Student: What chemical problem does this site on the anti-sigma factor antagonist from Actinomycetes bacterium pose?

Tutor: Its largely helical surface mixes nonpolar patches with charged side chains and exposed backbone. A binder must cover the patches while leaving polar groups a partner or access to water. All structures and binding effects here are computed, not measured.

Student: The target is: MSKDPPRAPPILDRRSAGISVPITKGAVLVELVIEGRTLGTWSVLAVSGELDLATAPGLRERVGEMAPDGPPKIALDLTGVGFVDSSGLGAIVACLKHVRQLGGDLVLVAPDTSAVAKLLSLTGLEPSIARVGTVDDLL

The starting binder, a 64-residue miniprotein, is: MNDDEQDEELLELFDEAKELQREFRLVRDSREGERDAEAIRRLRKELQRKVQKFFESADEDFAR

Predicted complex (target, then binder):
Amino acid sequence: MSKDPPRAPPILDRRSAGISVPITKGAVLVELVIEGRTLGTWSVLAVSGELDLATAPGLRERVGEMAPDGPPKIALDLTGVGFVDSSGLGAIVACLKHVRQLGGDLVLVAPDTSAVAKLLSLTGLEPSIARVGTVDDLL
Amino acid sequence: MNDDEQDEELLELFDEAKELQREFRLVRDSREGERDAEAIRRLRKELQRKVQKFFESADEDFAR
């Protein structure tokens, strides 16, 4: 039994057409895919693709869209990110700053073998940016 | 310095540290290997300091 008002919206068929994953013909190589879900008190953003100059703004926008009903708790799951450069790292750092300034917390999810973990080790930023190996570590 | 200039400086330091680390060959006792290791440590320490300052600065335009 739904709590919605009696005014039912049109049936927007919930096709599994990958609505949260836009695709263009022949130009998908630069796309970043971000899918959100809830895990306990965490908002988990599962990110796939490459984090670079072209895609960094999209990550910042998606994090900025998070509704602030209180301090946000965001987990950026970067397990699906196969490439990250300095622009991508800068976007991650900017997201962390933004969330902290809202009184929240941001944690990365990525295995030690991931591109992100290697970049954090290379730059020496592991102590500055919280990271766990899997989403199960959030619980 | 404003936030845009601070962001650009931070990104340049990321690139410098990454490039130096990639070129770093810890050949153990060679003088060049030891100098490179010290340079990387200094860059990482400077980067950590600038990132901390970036976290402390005002967030005026997050989505730009």

Call the best design so far the template. Binder F14, in helix 1, rests on target S86, L89 and G90, while nearby K18 has no steady contact. Is binding lost with F14→L and K18→Y?

Tutor: No, it's predicted to be preserved, and the template stays. L14 keeps target L89 and G90, and Y18 grazes S86. Leucine may cover enough of the same patch.

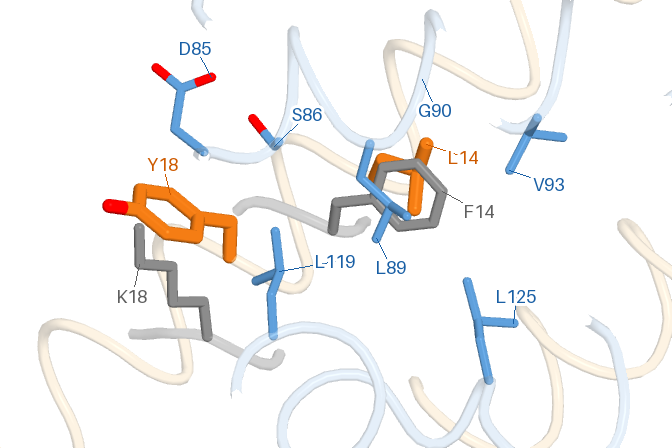
F14→L and K18→Y near target S86, L89 and G90, with old side chains gray, new ones orange and target residues blue. Throughout, dashed lines are the polar contacts of just the one model drawn; a bond that most other predictions lack is treated as absent in the text.

Student: Binder R44, in helix 2, hydrogen-bonds to the backbone of target S121 and L122, and loop residue A58 bonds through its backbone to target K97. Should R44→W with A58→Q be avoided?

Tutor: Yes, predicted binding drops. No reliable pose emerges. Tryptophan may fail to replace arginine's bonds, but either edit could be responsible.

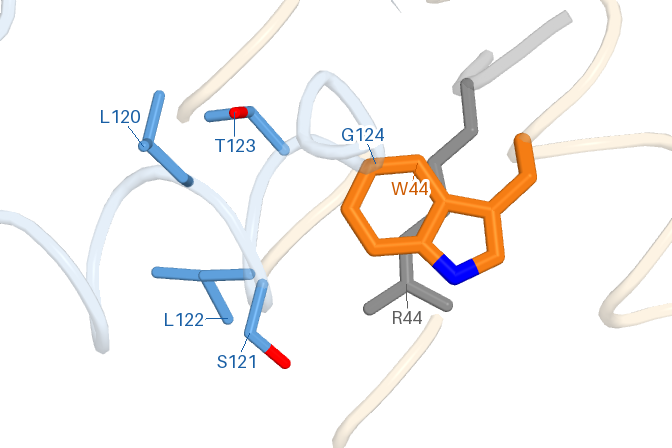
R44→W near target S121, L122 and T123.

Student: Binder F54, in helix 2, lies against target V93, A94 and K97. Does R44→Y with F54→Y give a tighter or looser binder?

Tutor: Looser, by prediction, with uncertain placement. A ring may not suit position 44, or the added hydroxyl at 54 may be costly to bury.

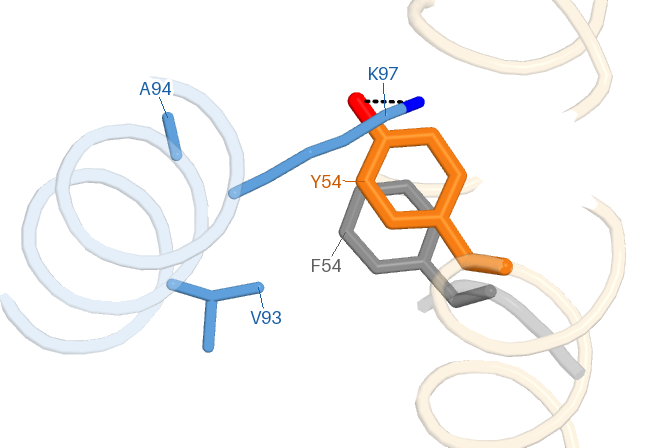
F54→Y near target V93, A94 and K97.

Student: Binder Q21, in helix 1, touches target L122, and loop residue F62 nestles among target R60, V63, G64, A94, C95 and H98. Is Q21→N with F62→Y worse at binding?

Tutor: Yes, it's modelled as worse, and its contacts are unresolved. Asparagine may fall short, or tyrosine may crowd the pocket.

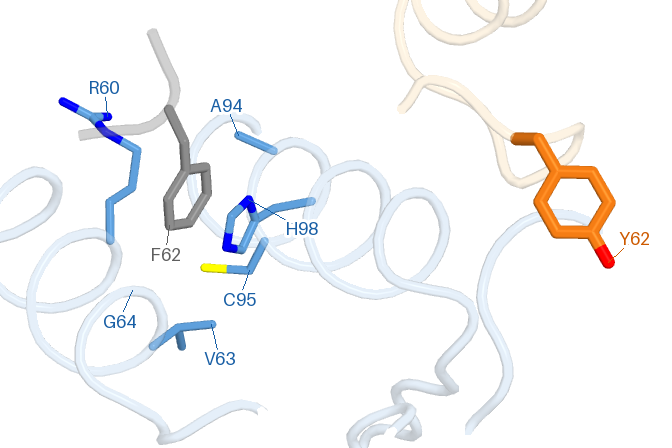
F62→Y among target V63, G64, C95 and H98.

Student: Binder R64, at the chain's end, has no steady contact. Does R64→Q gain or lose affinity?

Tutor: Neither; computed affinity is conserved, and the template stays. Glutamine finds no lasting partner either, which probably explains it.

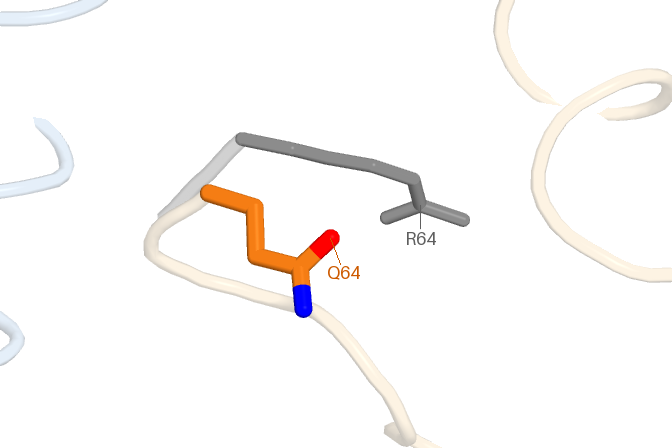
R64→Q, with no target residue close enough to draw.

Student: Binder Q48, in helix 2, hydrogen-bonds to the backbone of target G124, and loop residue S57 bonds to target K97 and Q101. Is binding lost with Q48→H and S57→G?

Tutor: Yes, predicted binding declines, with no dependable pose. Histidine may miss the backbone, while glycine removes a hydroxyl and could loosen the loop.

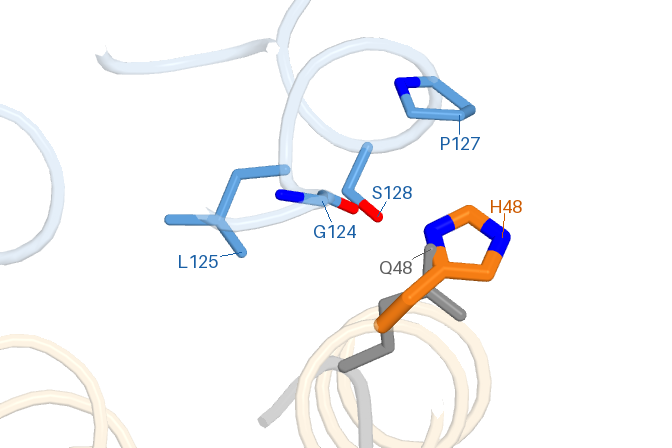
Q48→H near target G124 and L125.

Student: Binder L11, in helix 1, has no steady contact, while loop residue D59 bonds to target H98 and Q101. Should L11→P with D59→E be avoided?

Tutor: Yes, binding is expected to drop. The placement is unclear. Proline tends to break helices, but this pair cannot assign the blame.

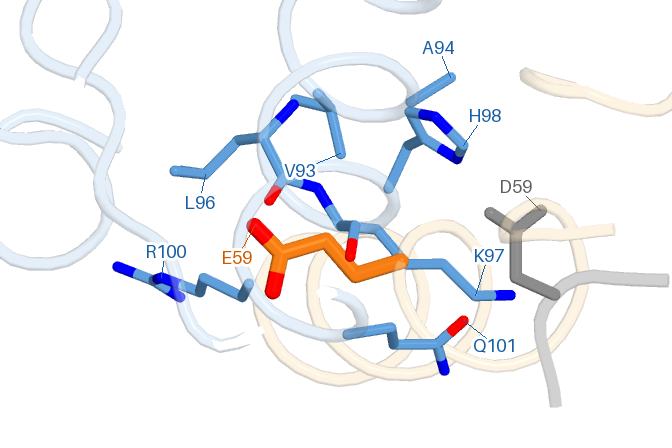
D59→E near target K97, H98 and Q101.

Student: Is D59→E alone, at that same contact with target H98, tighter or looser than the template?

Tutor: Looser in the prediction, again without a trustworthy pose, so a loss needs no proline. In this template, the extra methylene may misplace the carboxylate.

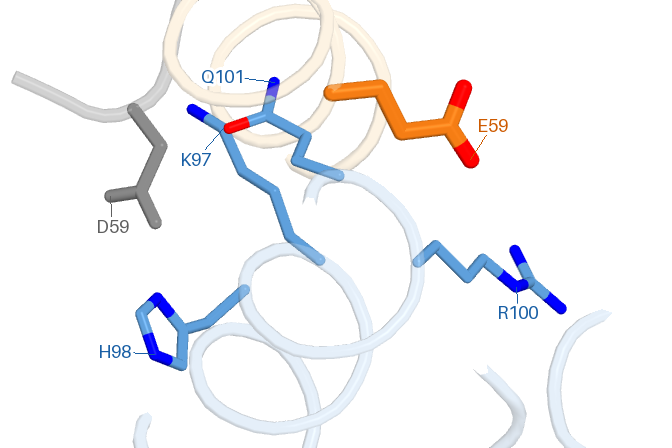
D59→E beside target H98, R100 and Q101.

Student: Binder F62 fills the pocket by target C95, and its neighbor A63 has no steady contact. Is F62→K with A63→R worse at binding?

Tutor: Yes, it's predicted to be worse. No pose is settled, but a charged lysine plausibly suits that pocket poorly.

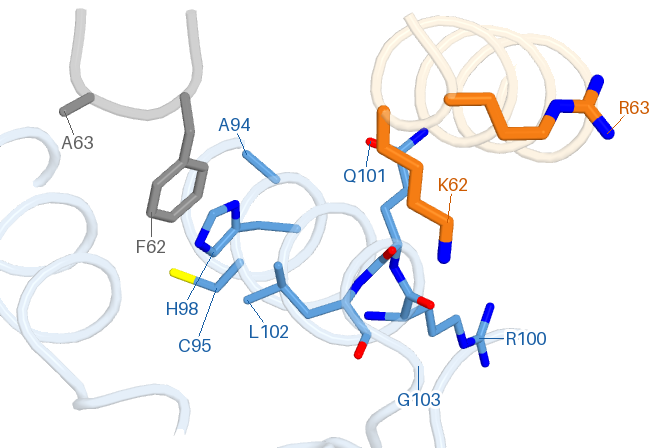
F62→K and A63→R near target A94, C95 and H98.

Student: The binder's loop meets target K97 through A58 and target H98 through D59. Does A58→S with D59→M gain or lose affinity?

Tutor: It loses predicted affinity, and the new contacts are uncertain. Losing the carboxylate may matter, though serine could contribute.

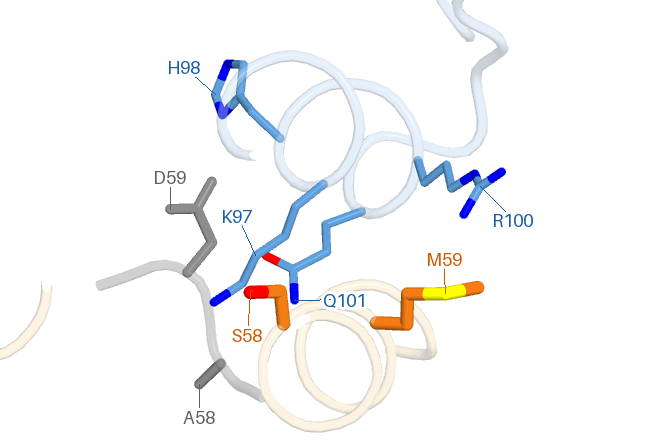
A58→S and D59→M near target K97 and H98.

Student: The template still has F14 against target S86, L89 and G90. Is binding lost with F14→I?

Tutor: No, there is a large predicted gain, and this becomes the template. I14 sits against target S86, S87 and G90. Binder Q21 reaches target L119, while binder R44 loses its bond to target S121. Leucine brought no gain when paired with K18→Y, so isoleucine's branching near the backbone may matter more than smaller size alone.

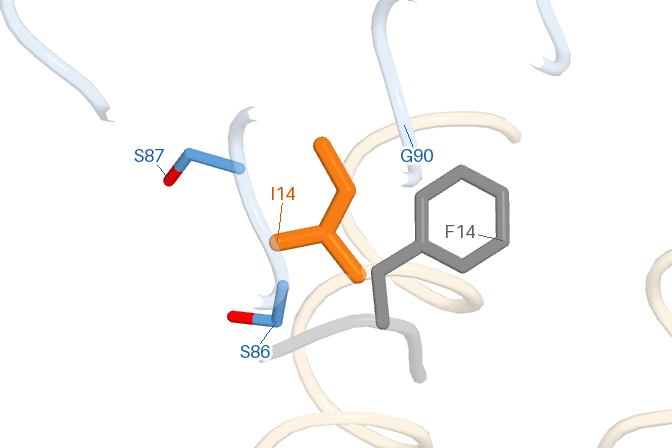
F14→I near target S86, S87 and G90.

Student: Binder I40, in helix 2, has no steady contact. Should I40→H be avoided?

Tutor: On this template, yes; modelled binding drops. H40 only brushes target L122, perhaps too little to repay replacing a nonpolar helix residue.

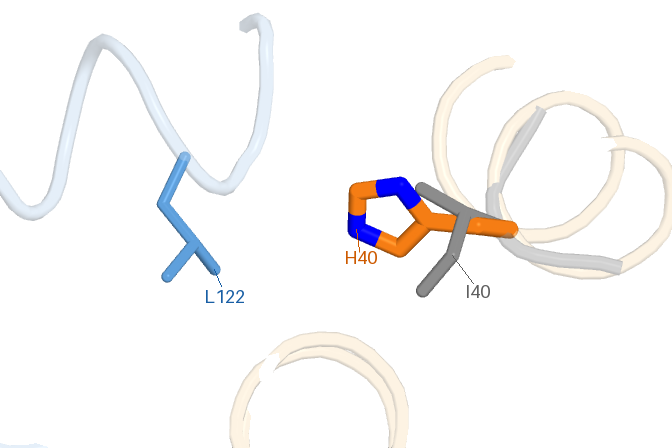
I40→H near target L122.

Student: Binder A17, in helix 1, grazes target S86 and L89. Is A17→L tighter or looser?

Tutor: Looser, as computed. L17 presses on target S86, L89 and T123, but binder I14 loses target S86 and binder F54 loses target A94. The added bulk may disturb existing packing.

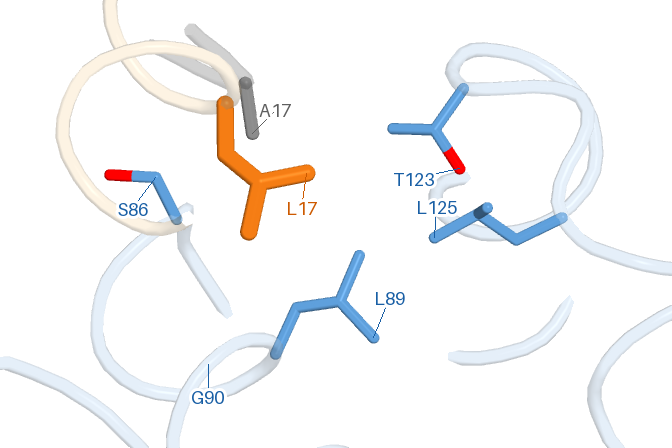
A17→L near target S86, L89 and T123.

Student: Binder K18 now just skims target S86. Is K18→I worse at binding?

Tutor: Yes, the prediction is worse. I18 contacts target S86, L119, L122 and T123, but the binder shifts, and its I14 leaves target G90. The local gain seems to cost fit elsewhere.

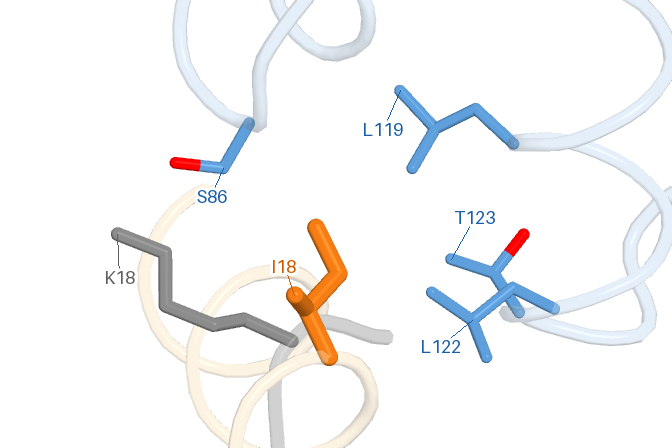
K18→I near target S86, L119, L122 and T123.

Student: Binder S57 bonds to target K97 and Q101. Does K18→I with S57→T gain or lose affinity?

Tutor: It probably loses predicted affinity. I18 makes the same contacts, the pose shifts again, and T57 has no steady partner. Either the shift or the lost loop bonds could be the cause.

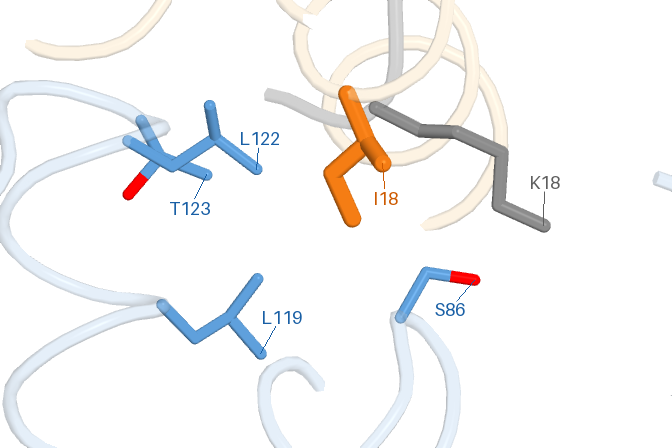
K18→I beside target S86, L119, L122 and T123.

Student: Binder L11 still lacks a steady contact, while R44 bonds to the backbone of target L122 and touches target T123. Is binding lost with L11→K and R44→Q?

Tutor: No, it's preserved in the model, and the template stays. K11 remains unengaged, while Q44 keeps both contacts and adds target G124. A flexible hydrogen-bond donor may suffice here, which would also fit the losses in the pairs containing tryptophan or tyrosine.

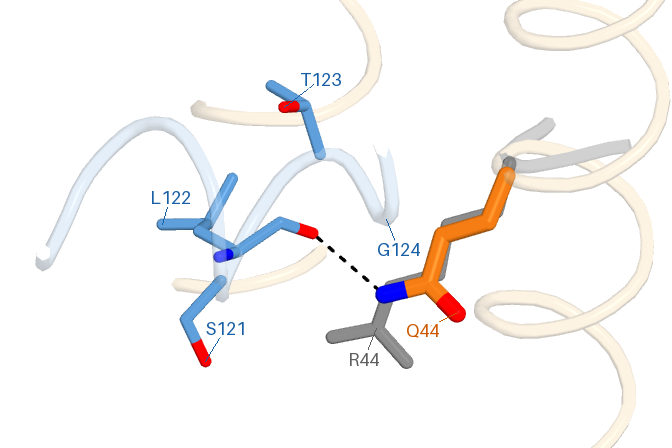
R44→Q near target L122, T123 and G124.

Student: In helix 1, binder D7 has no steady contact, and F24 leans on target L122. Should D7→L with F24→K be avoided?

Tutor: No, the pair boosts predicted binding, and both edits enter the template. L7 covers target G90 and A94, while K24 has no steady contact. Binder D3 gains a salt bridge to target K97, and binder L11 meets target S86 and S87, though some other helix 1 contacts go. Leucine plausibly suits the surface left open by glycine and alanine, but neither edit is tried alone.

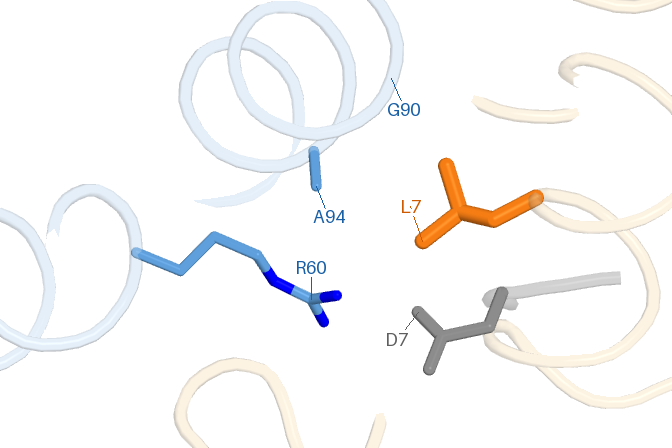
D7→L near target R60, G90 and A94.

Student: Binder V51, in helix 2, rests on target L125, and F62 occupies its pocket. Is V51→A with F62→L tighter or looser?

Tutor: Far looser, by prediction. A51 scarcely reaches target L125 and S128, and L62 leaves the pocket for target G103. Both edits shrink nonpolar anchors, which likely explains the loss, though their shares are unknown.

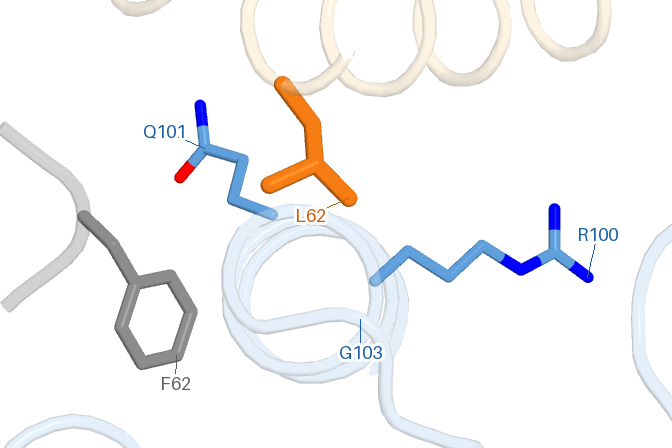
F62→L near target R100, Q101 and G103.

Student: Binder I40 has no steady contact, while D59 bonds to target H98 and lies against it and target Q101. Is I40→H with D59→E worse at binding?

Tutor: No, it's predicted to be better, and both edits are kept. H40 hydrogen-bonds to the backbone of target L122 as binder R44 gives up that bond. E59 keeps aspartate's contacts, and binder A58 loses its bond to target K97. Each edit fares worse alone on an earlier template, so the pairing or the intervening edits may change their fit. The contacts don't settle which.

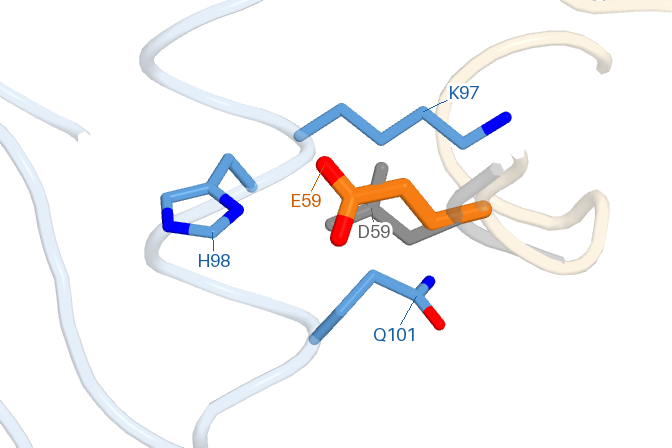
D59→E near target K97, H98 and Q101.

Student: Which design is best overall?

Tutor: The one carrying D7→L, F14→I, F24→K, I40→H and D59→E, predicted to bind far better than the start, with a confidently modelled interface: MNDDEQLEELLELIDEAKELQREKRLVRDSREGERDAEAHRRLRKELQRKVQKFFESAEEDFAR

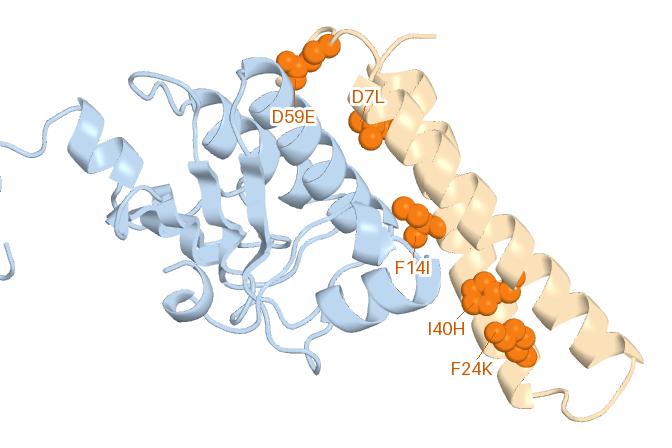
The final complex, with the target pale blue, the binder pale orange and side chains that differ from the start as orange spheres.

Student: So what does this target want from a binder?

Tutor: In helix 1, the predictions favor aliphatic side chains over the small target residues S86, S87, G90 and A94. Binder I14 has the clearest support, accompanied by L7 and L11, while an acid at binder position 3 pairs with target K97.

In helix 2, they favor hydrogen-bond donors at binder positions 40, 44 and 48, facing the target backbone from S121 to G124. Nonpolar binder L47 and V51 cover target T123 and L125, and binder F54 and F55 lie over target V93 and K97. In the binder's loop, they favor serine at 57 for target K97, an acid at 59 for target H98, and phenylalanine at 62 for the pocket by target C95.

They disfavor leucine at binder position 17 and isoleucine at 18, despite the added local contacts. On the weaker evidence of paired edits, they also disfavor aromatic rings at 44, proline in helix 1, shrinking V51, and replacing S57 or F62. Histidine at 40 and glutamate at 59 are favored only together on the later template, so neither should be assumed to transfer alone.